# Editing a minibinder against thiamine-phosphate synthase

The starting design is a 63-residue, three-helix minibinder that lays its first helix across loops of an Oxalobacteraceae thiamine-phosphate synthase.

Target: MPVCLNEALLKKDEESMKGLYIVTPDWDDTAKMVEVTEKALKGGAEIVQYRHKTAGPQLRLEQAKALQAVCKKYNKPFIINDYVDLCLELDADGIHVGGMDAPVKKVRAAVGPDKIVGASCYGDLNLARSATHDGATYVAFGGFYPSRVKKYPVTTPLDIVSEWKKEQPDMPVCVIGGMDVEKGAPLVAKGAEMVAVVSGVYFQDDPEAAAREFVKLFK

Starting design: SEEARIALAFQALLVLYELSGGNEEAAIRELEEKFNALDPEVRRQIEEARREFRAAMGLPPLQ

Modelled complex:
Amino acid sequence: MPVCLNEALLKKDEESMKGLYIVTPDWDDTAKMVEVTEKALKGGAEIVQYRHKTAGPQLRLEQAKALQAVCKKYNKPFIINDYVDLCLELDADGIHVGGMDAPVKKVRAAVGPDKIVGASCYGDLNLARSATHDGATYVAFGGFYPSRVKKYPVTTPLDIVSEWKKEQPDMPVCVIGGMDVEKGAPLVAKGAEMVAVVSGVYFQDDPEAAAREFVKLFK
Amino acid sequence: SEEARIALAFQALLVLYELSGGNEEAAIRELEEKFNALDPEVRRQIEEARREFRAAMGLPPLQ
């Protein structure tokens, strides 16, 4: 097989799934969600996920359409959380599914071979192995930092990232859970390609500046 | 195993808390939906983790 072809394909996939990954909060105000998302894109966010766990179908479609338009303006991937039907209706760039919600294999079959499929694996390498085998484009690990909890029963060890990259060097890794730049840095050093953030960008007074700080992790 | 499922639940709760924008009740509801087939002992430990999580985050105790 030609080395140049394989290298180009791997390089393209890795570059498209790398950087600051922002995930929307459960906001009902579409204009605010769009405004803050655009500021974060100006600051250098590379991937956007639409997520809203309590929105009804009409609001969900309204918000997803509006965010997709902003992502197209900035030429950045737009990911739908959970809803395969919505991903297909909008022809979004991809879908993200949580843990045990739906088998990655079924999601891949439904969206086709070309869309991005992300899978939440939390702290479980077996979930990551299954998701990879079943057609995920990237896996997500989280639960690293117990926030202000002095003694949390179980957290995810940071080394899951480096252990995974040794096992599957070509499978992009996203890390999530209470991220700020200080907490993201050791995970990126261990090989994480993406850092996913909700509050560290969307709840900041200056989302553009917040995004710029996260972008420094990936230079 | 039961231990692995319990560990997964604790790890998932931290992720769901971030995804909910710091809404503990929404995070717990989503956790329960994802883990709804748990046996009584696993469910009891998750309820204990919920109580500990609320206390550690400075949230009011459950009623």

Helix 1 runs from the target's Tyr122 and Val154 toward its Ile176 and Arg51. Helix 2 meets the target's Lys53 and Met100, and helix 3 rests near its Tyr152. All structures and binding outcomes here are computed, with nothing measured. Each step edits the working design, the best binder so far.

## F10Y/A12F

Q: What is the verdict on F10Y/A12F: tighter, looser or the same?

A: Much looser, the model predicts, with no reliable pose. In helix 1, Phe10 sits against target Tyr152, Pro153 and Val154, and Ala12 against target Tyr122. Both grow, so crowding is plausible.

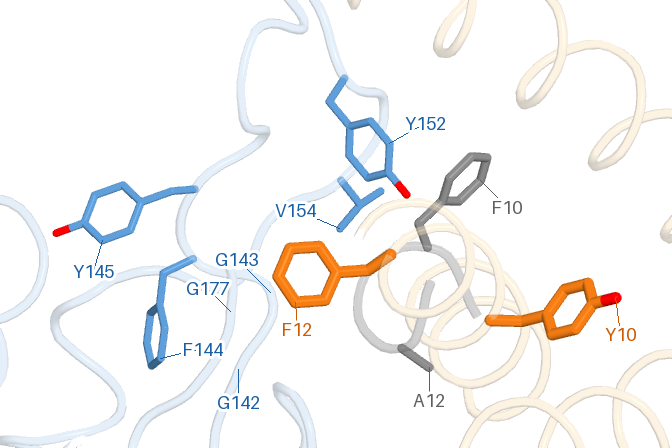
F10Y/A12F overlaid near target Tyr152 and Val154, with old side chains gray, new ones orange and target residues blue. These views use one predicted model apiece and draw its polar contacts as dashes; the discussion ignores those that don't recur across predictions.

## A7I/G21V

Q: With A7I/G21V, is binding tightened or loosened?

A: Greatly loosened, by the look of the prediction, which finds no dependable placement. Ala7 touches target Val154, and loop residue Gly21 grazes target Phe203. Branched replacements may fit poorly at either site.

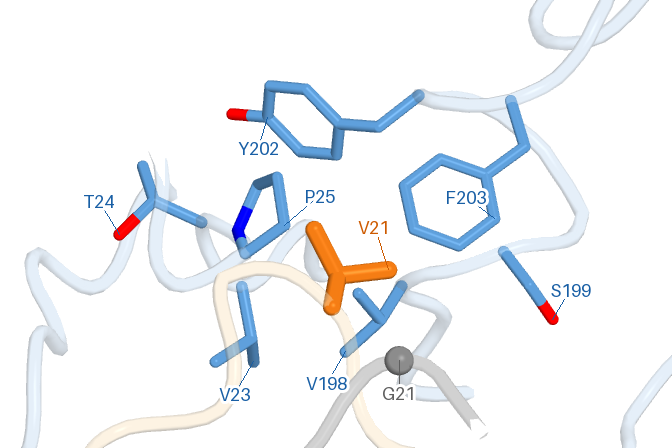
G21V overlaid near target Pro25 and Phe203.

## F10Q/E18Y

Q: Would F10Q/E18Y be preferred over the working design?

A: No, the working design is predicted to bind far better, and the variant's position is uncertain. Gln10 gives up an aromatic ring. Tyr18 puts one where helix 1's Glu18 hydrogen-bonds to the backbone of target Val198 and Ser199.

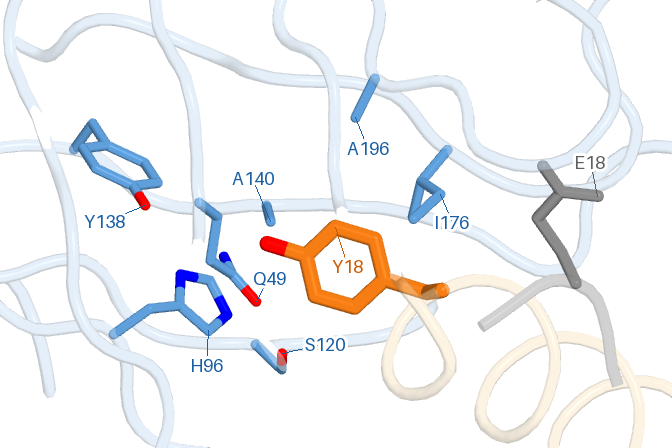
E18Y overlaid near target His96 and Ile176.

## V15P/L19F

Q: Would swapping in V15P/L19F improve our hit?

A: No, it is a large predicted setback, without a trustworthy pose. Val15 and Leu19 both lean on target Ile176. Proline may disrupt helix 1, though the larger Phe19 could also contribute.

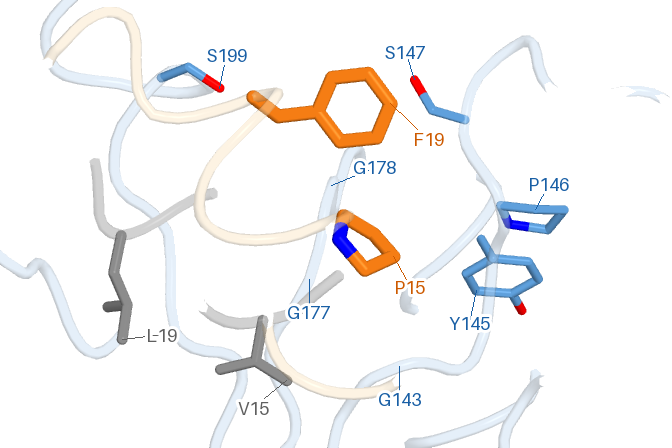
V15P/L19F overlaid near target Gly143 and Gly177.

## Q11M/G21A

Q: Tighter, looser or unchanged with Q11M/G21A?

A: Much looser in the model, and no clear pose emerges. Helix 1's Gln11 hydrogen-bonds to target Gly123's backbone, a role methionine's side chain is unlikely to fill. Ala21 may also restrict the loop.

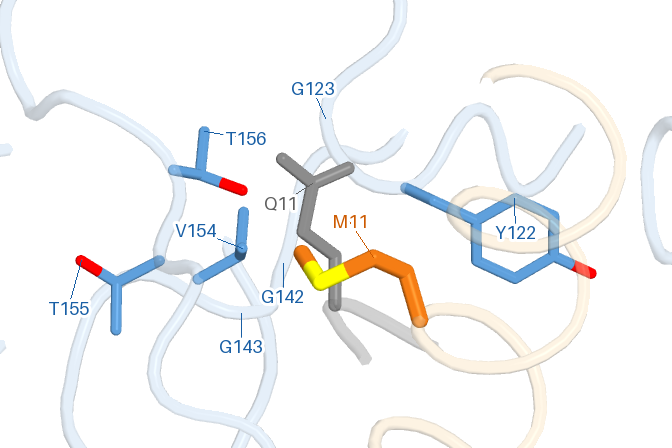
Q11M near target Gly123 and Val154.

## E18D/G21E

Q: Does E18D/G21E tighten or loosen binding?

A: It tightens predicted binding, and this becomes the working design. The shorter Asp18 trades backbone hydrogen bonds with target Val198 and Ser199 for one with target Gly178. Glu21 now rests firmly on target Phe203. Elsewhere, binder Lys34 gains a salt bridge to target Asp82, while Phe10 leaves target Tyr152 and Pro153. Either edit could be responsible.

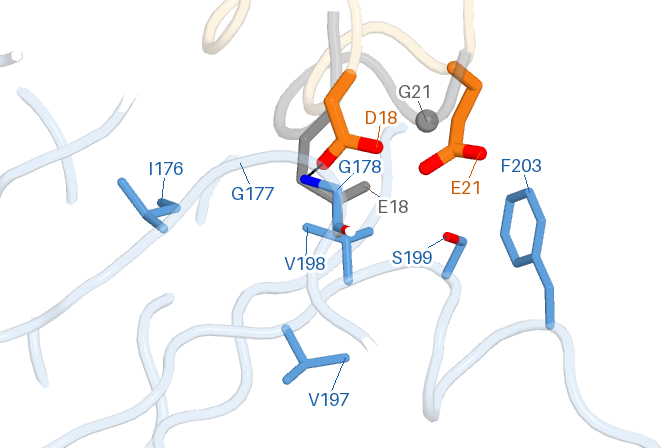
E18D/G21E near target Gly178 and Phe203.

## A12E/K34Y

Q: Is A12E/K34Y preferable for engaging the target?

A: No, the prediction strongly favors the working design and cannot place the variant reliably. Glu12 brings charge beside target Tyr122, and Tyr34 removes the helix 2 charge that pairs with target Asp82.

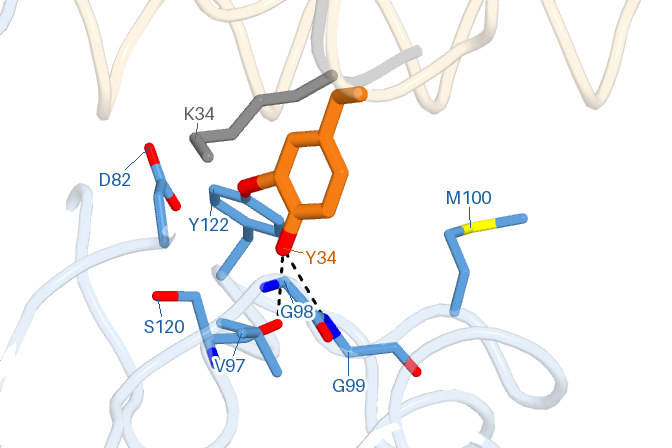
K34Y near target Asp82 and Met100.

## S20P/G58S

Q: Would S20P/G58S give us a better hit?

A: No, it is a major computed setback, with an unresolved pose. Ser20 ends helix 1 and only brushes target Arg51, while loop residue Gly58 has no lasting contact. Lost contacts explain little, so backbone strain is a possibility.

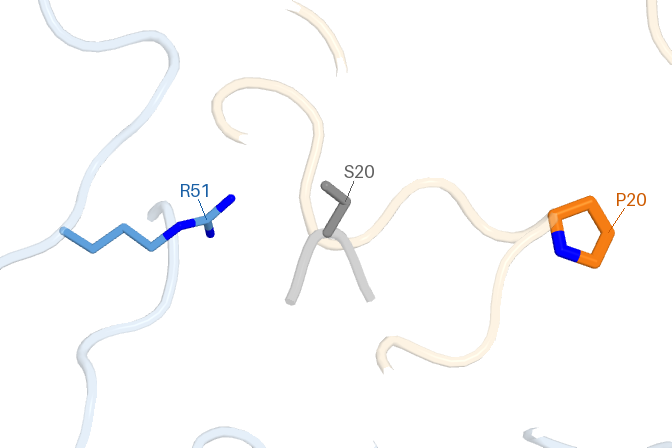
S20P overlaid near target Arg51.

## S20W/E21Y

Q: What is the call on S20W/E21Y: tighter, looser or the same?

A: Far looser, as predicted, with no convincing placement. Adjacent aromatics replace polar residues near target Arg51 and Phe203, perhaps too much bulk for the turn out of helix 1.

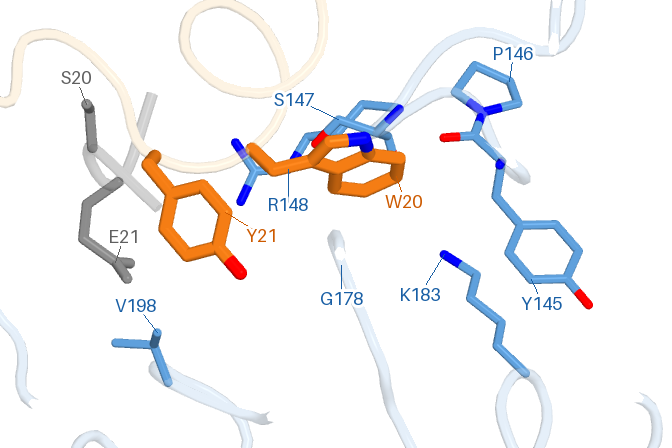
S20W/E21Y overlaid near target Tyr145 and Val198.

## E33R/A56Y

Q: With E33R/A56Y, does binding tighten or loosen?

A: It loosens sharply in the model. Helix 3's Tyr56 makes firmer contact with target Val149 than alanine does. On helix 2, however, Arg33 forfeits Glu33's salt bridge to target Lys53, and Glu30 loses its own. Reversing a charge beside that lysine may be costly.

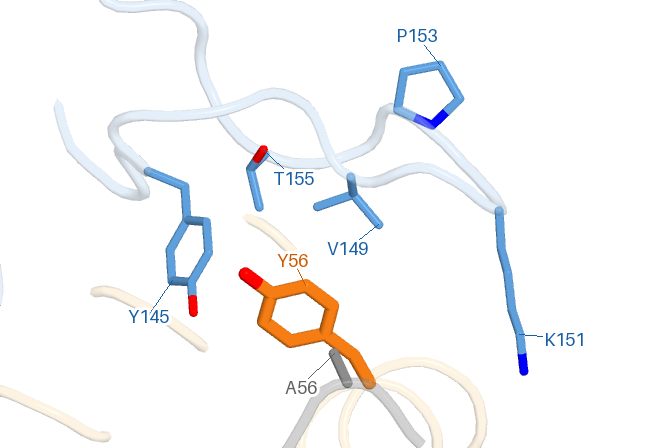
A56Y near target Val149 and Pro153.

## E21R/A56L

Q: Would we choose E21R/A56L over the working design?

A: No, the working design is expected to bind much better. The binder shifts, and neither new residue holds a contact. Position 21 leaves target Phe203, Val15 leaves target Ile176, and Asp18 no longer nestles against target Gly178.

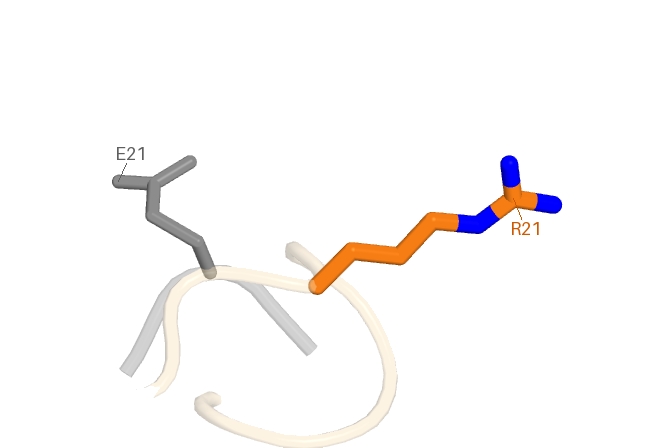
E21R with the earlier binder overlaid on the variant's pose, and no target residue near enough to draw.

## A12V/L19F

Q: Would switching to A12V/L19F improve the hit?

A: No, the model sees a large setback. Val12 still touches target Tyr122, and Phe19 adds target Val198 to its neighbors Arg51 and Ile176. Yet binder Lys34 loses its bonds to target Asp82 and Met100. Extra bulk on helix 1 may unseat helix 2.

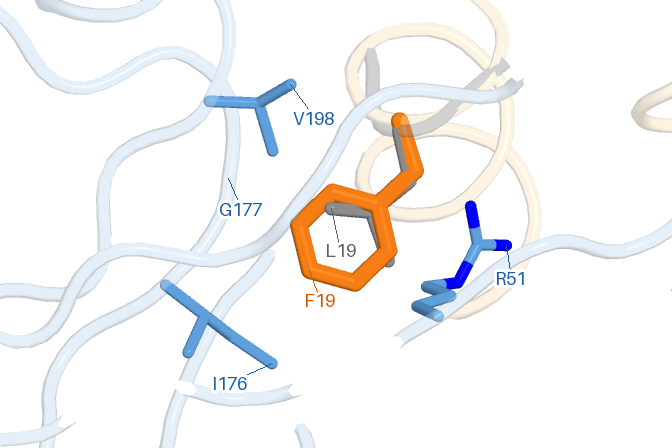
L19F near target Arg51, Ile176 and Val198.

## V15I/K34R

Q: Is V15I/K34R tighter, looser or the same?

A: Much looser by prediction, and the pose is uncertain. Both edits are conservative: Ile15 stays hydrophobic near target Ile176, and Arg34 stays positive near target Asp82. Size or shape may matter at either position.

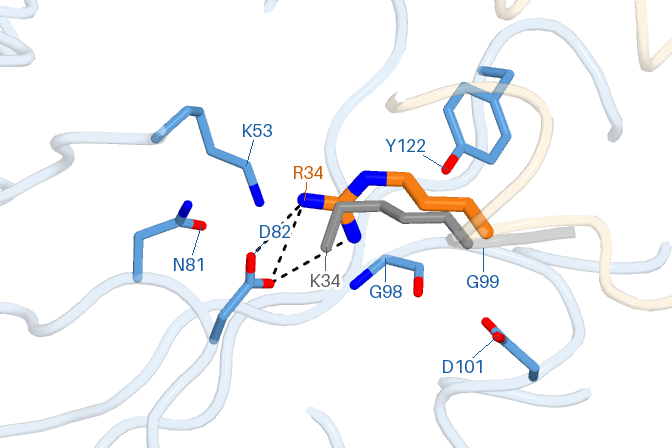
K34R near target Lys53 and Asp82.

## A37G/E52L

Q: Is binding tightened or loosened by A37G/E52L?

A: Tightened, by the look of the model, so both edits join the working design. Loop position 37 stays clear of the target, and helix 3's Leu52 just reaches target Tyr152, where glutamate had no stable contact. Binder Val15 drops its contact with target Tyr122. These contacts do not explain the gain.

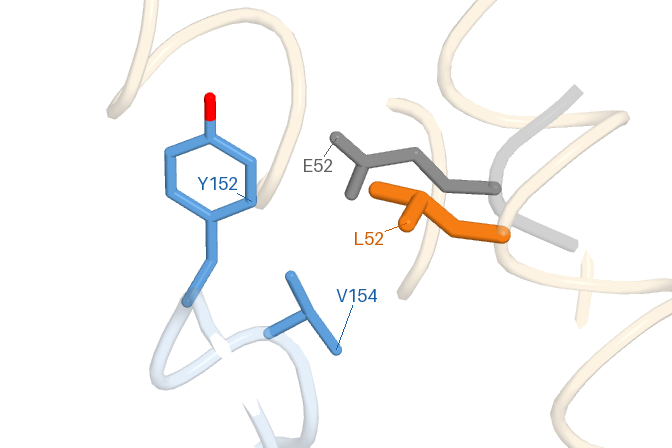
E52L near target Tyr152 and Val154.

## V15I/D18V

Q: Would V15I/D18V be the preferred binder?

A: No, the working design leads by a wide predicted margin. Ile15 reaches target Tyr122 but leaves Ile176. Val18 only skims target Gly177 and Gly178, and its side chain cannot replace aspartate's hydrogen bond.

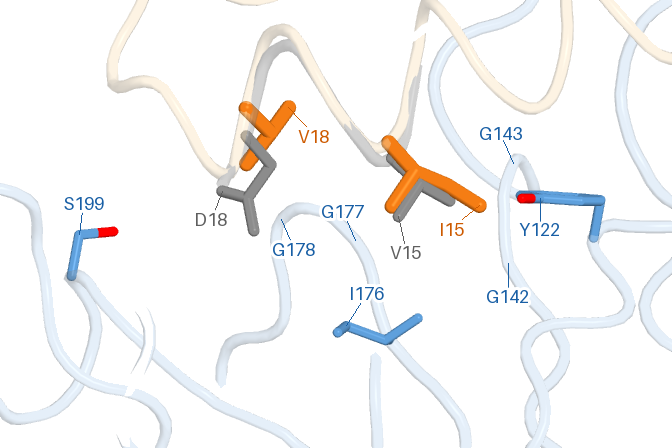
V15I/D18V near target Tyr122, Ile176 and Gly178.

## V15Y/F35W

Q: Would adopting V15Y/F35W improve our hit?

A: No, it is a steep predicted setback. Tyr15 gains a hydrogen bond to target Ser120, but helix 2's Trp35 keeps only Met100 among phenylalanine's target partners, losing Gly99 and Tyr122. Binder Gln11, Asp18 and Lys34 each lose a hydrogen bond to the target's backbone, suggesting that larger rings disturb the fit.

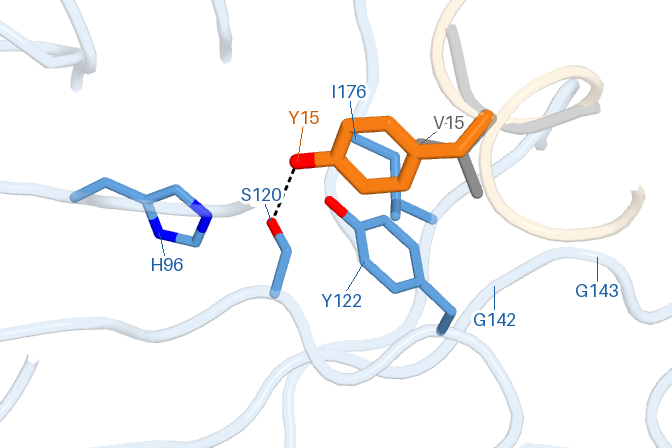
V15Y near target Ser120, Tyr122 and Ile176.

## D18E/E21Q

Q: What is the verdict on D18E/E21Q: tighter, looser or the same?

A: About the same in the model, so the working design stays. Glu18 lies against target Gly177 and Gly178 without aspartate's hydrogen bond. Gln21 keeps the contacts Glu21 now makes, touching target Pro25 and Phe203 and hydrogen-bonding to Asp26's backbone. Charge at position 21 thus seems dispensable.

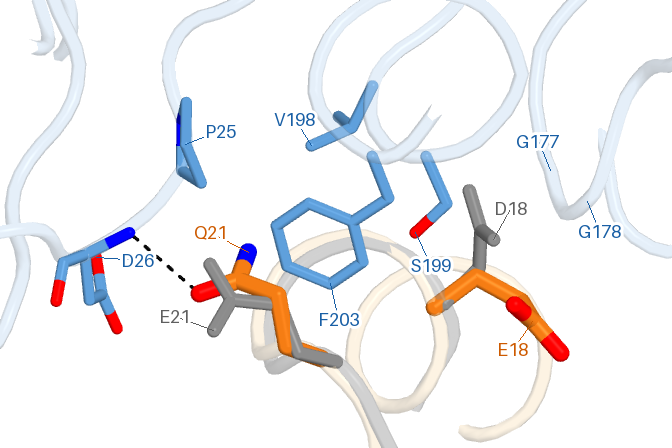
D18E/E21Q near target Asp26, Gly178 and Phe203.

## What this target wants

The best design carries E18D/G21E/A37G/E52L. It is predicted to bind far better than the start, with a confidently modelled interface.

Final design: SEEARIALAFQALLVLYDLSEGNEEAAIRELEEKFNGLDPEVRRQIEEARRLFRAAMGLPPLQ

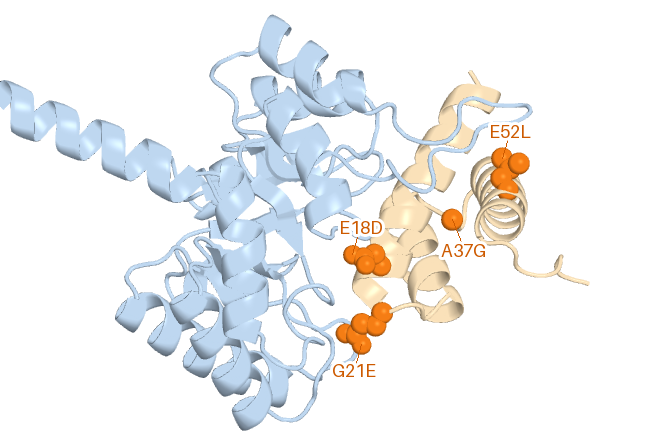
The final complex, with the target pale blue, the binder pale orange and changed side chains as orange spheres.

Because edits came in pairs, preferences at individual positions are inferences. The predictions favor a close-fitting helix 1: alanines at 7 and 12 against target Val154 and Tyr122, with hydrophobic Val15 and Leu19 on target Ile176. Binder Leu8, Phe10 and Leu14 extend that surface.

They also favor polar side chains along the target's backbone: Gln11 by target Gly123 and Val154, an acid at 18 by target Gly178, and glutamate or glutamine at 21 by target Asp26 and Phe203. On helix 2, Glu30 pairs with target Arg51 and Lys53, Lys34 pairs with target Asp82, and Phe35 covers target Met100 and Tyr122. Gly37 and Leu52 are favored together for unclear reasons.

The predictions argue against extra bulk at 12, 15, 19 or 35, proline in helix 1, hydrophobic replacements at 11 or 18, replacing Lys34, and arginine at 21 or 33.